Nanobody substitutions against ribosome-binding factor A

The target is ribosome-binding factor A from Schleiferiaceae, a bacterial protein that helps the small ribosomal subunit mature.

Target sequence: MKANRVARVESFLQEEFGSLFQKIGKNTFPGVLISVTAVKITPDLSIARIYLSVFPYEKHKDVKLYLDENYVAIKQEAAKLVGKHLRIMPDLHFLIDEAFEKEAEIDKLLKEGGENPIK

Starting nanobody: DVQLVESGGGLVQPGGSLRLSCAASESISGILYLAWYRQGPGEQRELVAVINKNGNTNYADSVKGRFTISRDNAKNMVYLLMSNLRPEDTAVYYCNRNERAPWGQGTQVTVSS

The two are predicted to dock like this:
């Protein structure tokens, strides 16, 4: 089934891209950890959305800019990792996953503004 | 809410080694990032090392190759193994998830001959 293949490809890509982005973090962004939190690929395997968490969060714009500026090289590296498993390399869309940062922001608001709004 | 308590600091000679521990009050297995920070006298708190839930790590340039962060999800522990310590590593070391208050009391590391 196409859905079963998609899930297998997404899981594989998440694993391989996790390795790639750890390398980019180590080589380019000292003290920054780039994590792949999800991969969503279209059923025809033409577009892969790669969700990335960046720690610390304030570095996310620098990371995103780097990925955009170096897209061709990054896609070429990705193709080396996955090329045996995909006949055509999908178009890659890198998206910043803000879930972890949003959790911290909510926690901060609850602790700092802990007054009950219903008075 | 996860409480994180640091321990294992002390006085050590230059070139020495020390392992810091961070004990969590609840399961850490689902926590995406855990990190060590340090704050030297009169300095701002700085990120030292980070580890994600898959075990991938990164380090500040100043400690790269000398420090190792690890996590033990079964014991709810995070560790920082510090090797080849230098006087400039003298600081209070903190364990945290994403700079979330309240910070623990930290553990003092002093590198002096």
């Amino acid at each position: 089934m196409k859905a079963n293949r998609v899930a297998r490809v997404e899981s594989f890509l998440q694993e391989e891209f996790g390795s790639l982005f750890q390398k980019i973090g180590k080589n380019t962004f000292p003290g920054v950890l780039i994590s792949v939190t999800a991969v969503k690929i279209t059923p025809d395997l033409s577009i892969a959305r790669i969700y990335l968490s960046v720690f610390p969060y304030e570095k996310h714009k620098d990371v995103k800019l780097y990925l955009d500026e170096n897209y061709v090289a990054i896609k070429q590296e990705a193709a080396k990792l996955v090329g045996k498993h995909l006949r055509i390399m999908p178009d890659l869309h890198f998206l910043i996953d803000e879930a972890f940062e949003k959790e911290a922001e909510i926690d901060k608001l609850l602790k700092e503004g802990g007054e009950n709004p219903i008075k | 809410d996860v409480q994180l308590v640091e321990s294992g600091g002390g006085l050590v000679q230059p070139g020495g080694s020390l392992r810091l521990s961070c004990a969590a009050s609840e399961s850490i297995s689902g926590i995406l990032y855990l990190a060590w920070y340090r704050q030297g006298p009169g300095e701002q708190r700085e990120l030292v090392a980070v580890i994600n839930k898959n075990g991938n790590t990164n380090y500040a340039d100043s400690v790269k190759g000398r420090f190792t962060i690890s996590r033990d999800n079964a014991k709810n522990m995070v560790y920082l193994l510090m090797s080849n310590l230098r006087p400039e590593d003298t600081a209070v070391y903190y364990c945290n998830r994403n700079e979330r208050a309240p910070w623990g009391q930290g553990t003092q590391v002093t590198v002096s001959s």

The site centres on target strands that place hydrophobic L33 and F55 beside small, polar S35, T37 and S53. It also takes in a loop from F29 to V32, a helical stretch bearing G18, S19 and Q22, and another running from F100 to K111. Numbering is sequential along each chain and follows no antibody scheme.

All structures and changes in binding here are computer predictions, with nothing measured in a laboratory. Each variant carries binder substitutions made on the current lead, the best design so far, which is initially the starting nanobody.

1. What do Y33W and N58F do together? Result: Predicted binding is greatly reduced. In the lead, CDR1 residue Y33 lies against target L33, F55 and F100 and hydrogen-bonds to S35 and S53, while CDR2 residue N58 bonds to the target loop's backbone. The variant cannot be placed reliably, so its contacts are unknown. Tryptophan may be too bulky, and a phenylalanine side chain cannot replace asparagine's hydrogen bonds.

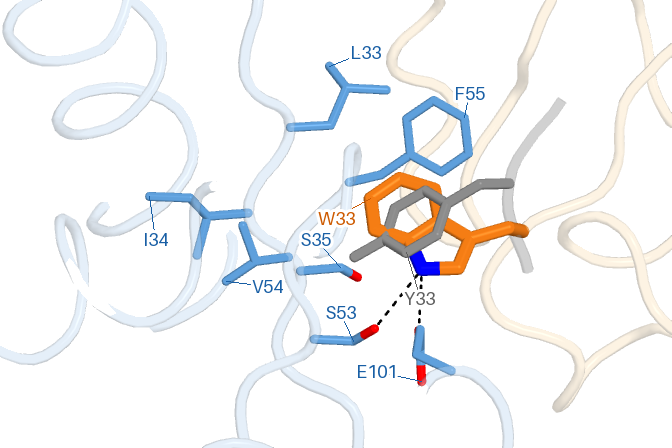
Y33W is shown with the old side chain in gray, the new one in orange and target residues, including L33, S35, S53 and F55, in blue. Dashes in these pictures mark polar contacts in a single prediction; some don't hold up in repeat predictions, and the text doesn't count them.

2. How do L32K, N52S and R97Y fare? Result: They sharply reduce predicted binding, leaving no dependable model of the complex. Lysine puts a charge where binder L32 meets the ring of target F100, and serine may be too short to copy the hydrogen bond from binder N52 to target S35. R97, in CDR3, only grazes the target, so its contacts explain little.

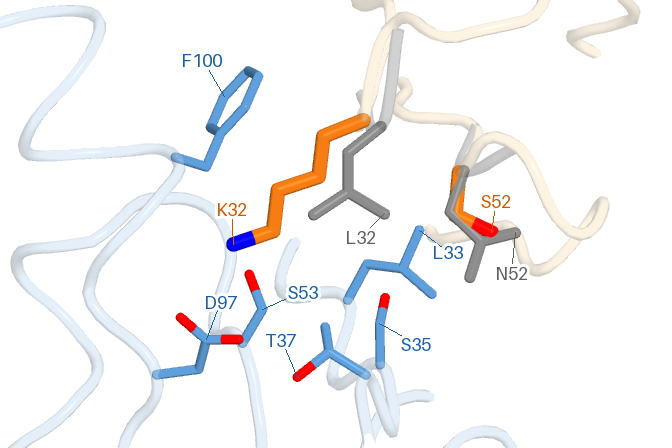
L32K and N52S are overlaid on the lead's pose near target L33, S35 and F100.

3. What follows from N52V, N56S and T57W in CDR2? Result: Predicted binding is much reduced, and the binder's position becomes uncertain. Valine has no polar group to offer target S35, and serine shortens the side chain resting on target Q22. Tryptophan adds considerable bulk where binder T57 only brushes the surface. Any of these could be responsible.

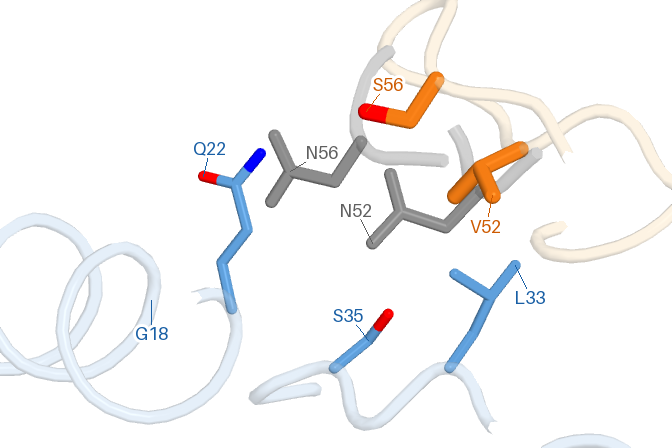
N52V and N56S appear with target G18, Q22, L33 and S35.

4. What is the effect of L32P, Y33F and A101S? Result: There is a large reduction in predicted binding, with no trustworthy arrangement to inspect. Proline may distort CDR1 beside target F100, and phenylalanine lacks the hydroxyl that tyrosine offers target S35 and S53. Binder A101 bonds to target K111 through its backbone, which serine could in principle still do.

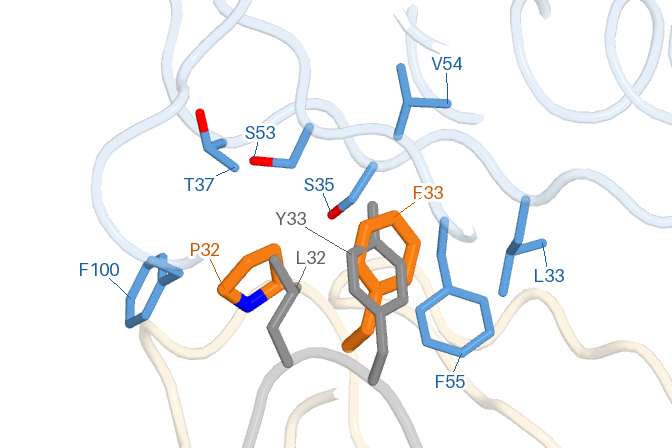
Y33F and L32P are drawn with target S35, T37, S53, F55 and F100.

5. How does the lead respond to Y33D, Y59F and R100W? Result: Its predicted binding is severely reduced, and no clear fit emerges. Aspartate replaces a ring with a negative charge among the target's hydrophobic side chains, probably a costly exchange. Tryptophan cannot keep the salt bridge from binder R100 to target E103. Binder Y59 meets target G31 backbone to backbone, so its hydroxyl may matter less.

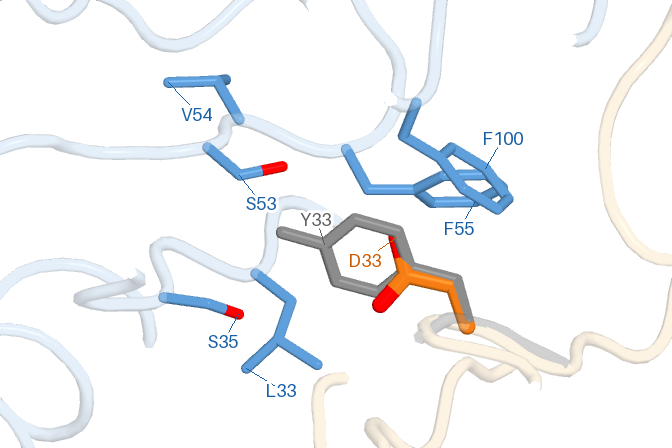
Y33D is laid onto the lead's pose among target L33, S53, F55 and F100.

6. What happens with the neighbouring substitutions N58F and Y59T? Result: Predicted binding is strongly reduced. The small amide of binder N58 hydrogen-bonds to the backbone of target F29 and V32, which a phenyl ring cannot do. Branched threonine might also shift the binder backbone that pairs with target G31. Neither idea can be checked, as the variant's placement is unreliable.

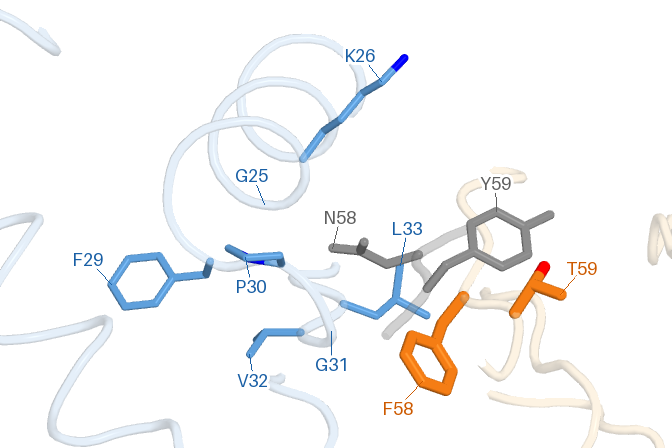
N58F and Y59T are shown beside target F29, P30, G31 and V32.

7. What comes of Y33K and P102E? Result: The pair greatly reduces predicted binding and yields no convincing complex. Flexible, charged lysine seems a poor replacement for a flat ring against target L33, F55 and F100. Glutamate could in principle attract target K111, which binder P102 skims, but removing proline may also loosen CDR3.

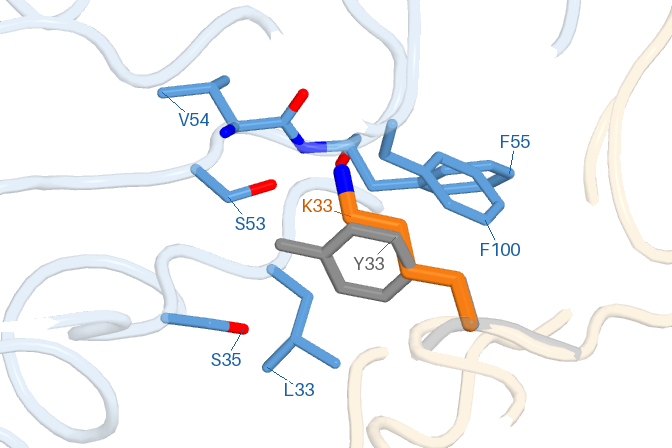
Y33K is superimposed on the lead's pose with target L33, F55 and F100.

8. How do N56Y and N98G fare? Result: Predicted binding is improved, and this variant becomes the current lead. Where binder N56 rested on target Q22 alone, tyrosine extends along the helix to G18 and S19 and hydrogen-bonds to the S19 backbone. Target G18, having no side chain, plausibly leaves room for the ring. In CDR3, glycine gives up asparagine's packing against target F55, F100 and A104 and its bond to E101, while binder R100 switches its salt bridge from target E103 to E101. The gain could come from either substitution or both.

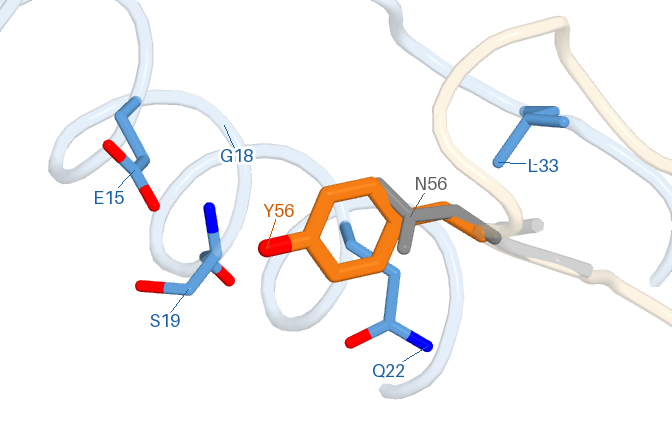
N56Y appears with target E15, G18, S19 and Q22.

9. With Y56 and G98 carried forward, what do Y33W, N52H and T57F do? Result: They reduce predicted binding by a wide margin, and the new contacts are unresolved. All enlarge their side chains. Binder positions 33 and 52 both meet target L33 and S35, so bigger rings may crowd each other there. Binder T57 has little contact to lose.

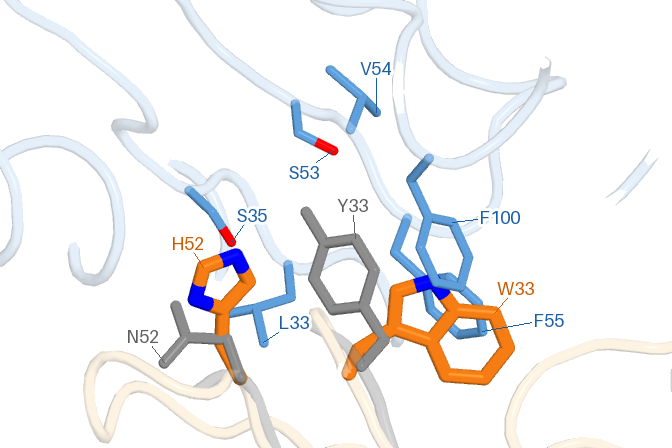
Y33W and N52H are overlaid on the lead's pose near target L33, S35 and F55.

10. What is the effect of Y33L, R97Q and R100K? Result: Predicted binding is steeply reduced, with no credible placement. Leucine is hydrophobic but lacks tyrosine's broad face for covering the target strands. Lysine keeps the charge of binder R100, yet may not reproduce its packing on target F100 and A104 or its pairing with E101. Binder R97 is peripheral, and its part is unclear.

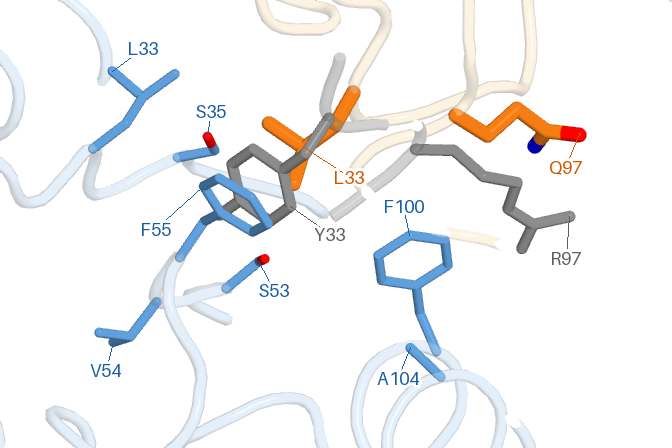
Y33L and R97Q are drawn with target L33, F55, F100 and A104.

11. What follows from Y33R and R97Y? Result: A large reduction in predicted binding follows, and the variant has no well-defined position. Arginine has a flat end, but burying its charge against target L33 and F55 is probably unfavorable. The tyrosine added at binder position 97, which only brushes target F100 in the lead, does not rescue the design.

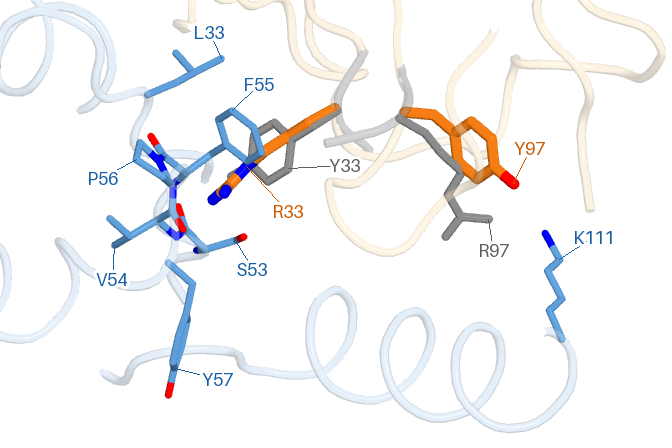
Y33R and R97Y are laid onto the lead's pose with target L33, F55, P56 and K111.

12. How does the lead respond to Y56T, T57L and N58W? Result: Predicted binding is greatly reduced, leaving the complex uncertain. Threonine is probably too short to span target G18, S19 and Q22 as binder Y56 does. Tryptophan may not fit where binder N58 nestles by target K26 and bonds to the backbone of G31 and V32. The light contacts of binder T57 say little about leucine's role.

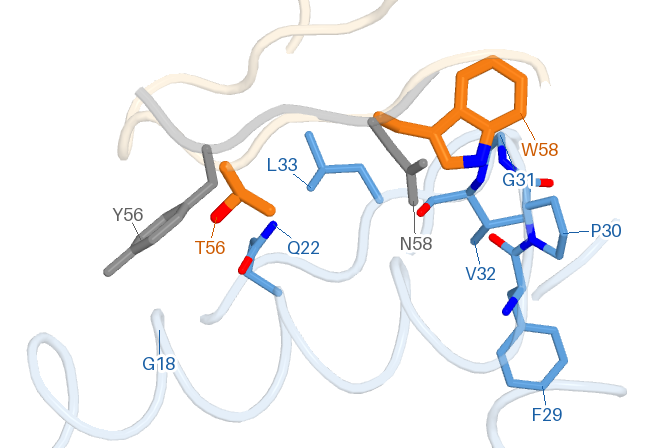
N58W and Y56T are superimposed on the lead's pose near target G18, Q22, G31 and V32.

13. What comes of I51T, Y56N and N58Y? Result: Together they sharply reduce predicted binding, and no reliable interface is found. Binder position 56 reverts to the shorter asparagine, which the starting design accommodates. That suggests a further cost, perhaps from a ring at 58 crowding the target loop, or from polar threonine unsettling CDR2 at 51, a position that scarcely reaches target L33.

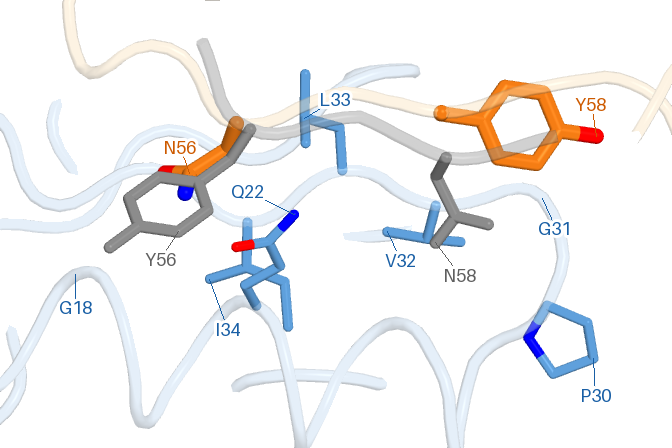
N58Y and Y56N are shown with target G18, Q22, G31 and V32.

14. What happens with Y33H, N58L and G98L? Result: Predicted binding is much reduced, and the binder's orientation is in doubt. Histidine offers the target's hydrophobic patch a smaller, more polar ring. Leucine is close to asparagine in size but cannot make its hydrogen bonds to the target loop. At binder position 98, leucine adds bulk near target F55 and restricts the backbone more than glycine does.

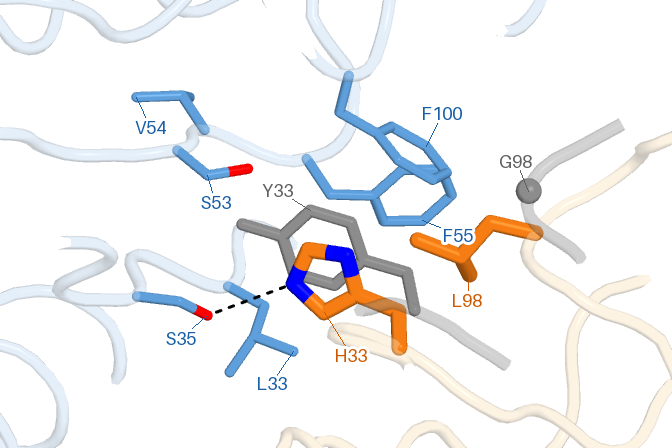
Y33H and G98L appear with target L33, S53, F55 and F100.

15. What do L32V and R97Y do together? Result: They strongly reduce predicted binding, giving no dependable fit. The contacts do not explain this, since in the current lead binder L32 only skims target S35, T37 and S53, and binder R97 hardly meets target F100. An effect on the shape of the binder's own loops is possible.

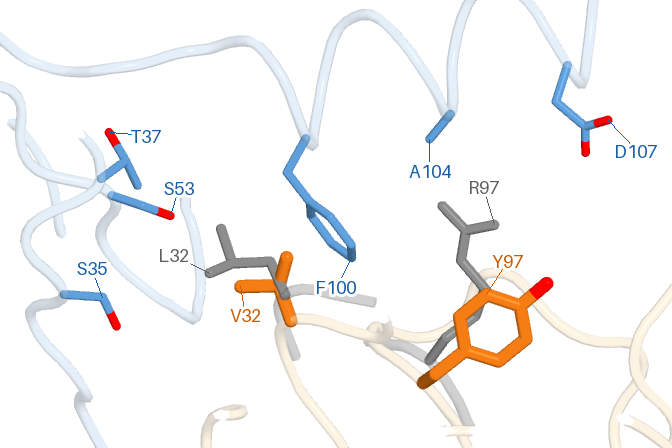
L32V and R97Y are drawn with target S35, T37, S53 and F100.

16. What is the effect of Y33F, N52D and A101P? Result: They improve predicted binding, and all three pass into the current lead. Binder F33 loses tyrosine's hydrogen bonds to target S35 and S53 but keeps its packing and adds target V54. The hydroxyl is therefore dispensable here, which casts suspicion on the other substitutions in variant 4. Binder D52 retains the hydrogen bond to target S35 and now packs against it too, while P101, just touching target K111, may stiffen CDR3. Elsewhere, binder L32 settles on target T37, and binder R100 loses its salt bridge to target E101. No single substitution can be credited.

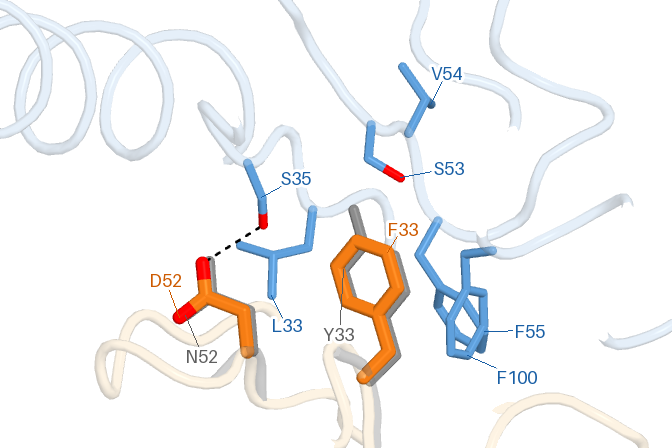
Y33F and N52D are shown among target L33, S35, S53, V54 and F55.

17. How do L32R and D52N fare? Result: Predicted binding is severely reduced, with no trustworthy geometry. Arginine puts a long, charged side chain where binder L32 lies against target T37 and F100. Asparagine at 52 bonds to target S35 in earlier leads, making arginine the likelier cause, although binder F33 might depend on having D52 nearby.

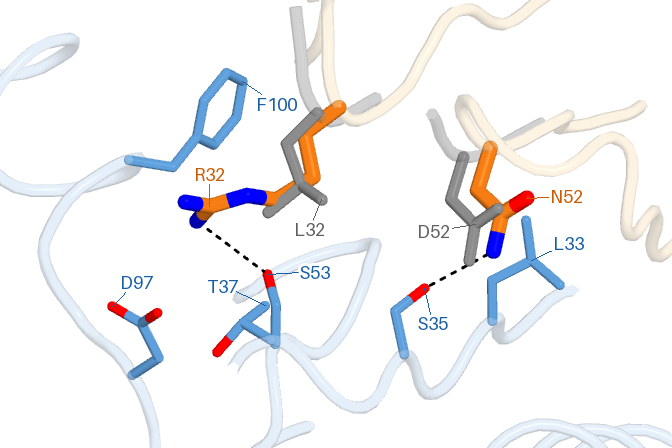
L32R and D52N appear with target S35, T37, D97 and F100.

18. What follows from F33L and N58S? Result: Predicted binding is reduced, so the current lead stays. Leucine still reaches target F55 and F100 but loses the ring's packing on target L33, S35, S53 and V54. Serine keeps the bond to the target V32 backbone and rests on target L33, but drops the bonds to G25 and F29. Binder A35, Y59 and D61 also lose their respective contacts with target F55, G31 and P30. The smaller side chains appear to loosen the interface, despite a new salt bridge from binder R100 to target D107.

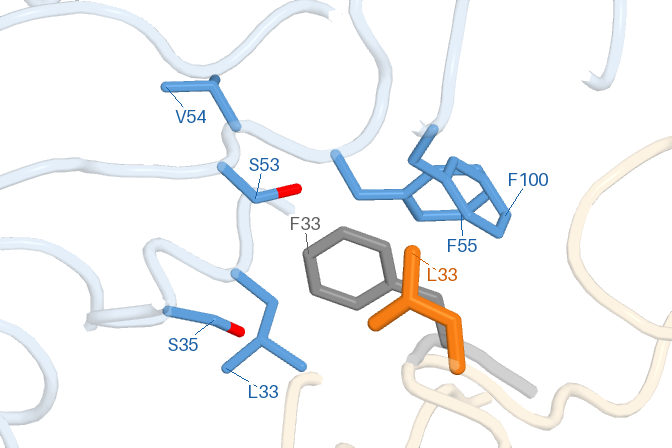
F33L is drawn with target L33, S35, S53, V54, F55 and F100.

The best design overall is variant 16, which carries Y33F, N52D, N56Y, N98G and A101P. Its predicted binding is greatly improved over the start, and its interface is modelled with moderate confidence.

Final sequence: DVQLVESGGGLVQPGGSLRLSCAASESISGILFLAWYRQGPGEQRELVAVIDKNGYTNYADSVKGRFTISRDNAKNMVYLLMSNLRPEDTAVYYCNRGERPPWGQGTQVTVSS

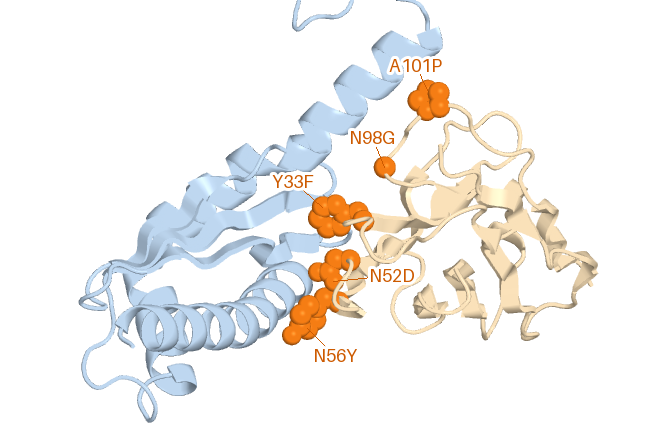
The whole final complex is shown with the target in pale blue, the binder in pale orange and the side chains that differ from the start as orange spheres.

Against this target, the predictions favor phenylalanine or tyrosine at binder position 33, covering target L33, F55 and F100. Binder A35, L47 and V50 add hydrophobic packing around target F55, and binder L32 meets target T37 and F100. At binder position 52, aspartate or asparagine supplies a compact hydrogen-bond partner for target S35.

Around that centre, the favored design sets binder Y56 along the target helix at G18, S19 and Q22. It holds the target loop through the amide of binder N58 and the backbone of Y59. In CDR3 it combines G98 and P101 with R100, which lies against target F100 and A104 without needing a salt bridge.

The predictions argue against charged, aliphatic or oversized residues at binder position 33, bulky or nonpolar ones at 52 and 58, and replacing L32 or R97, however light their contacts look. Because every variant combines substitutions, these preferences are patterns across designs, and no individual effect is established.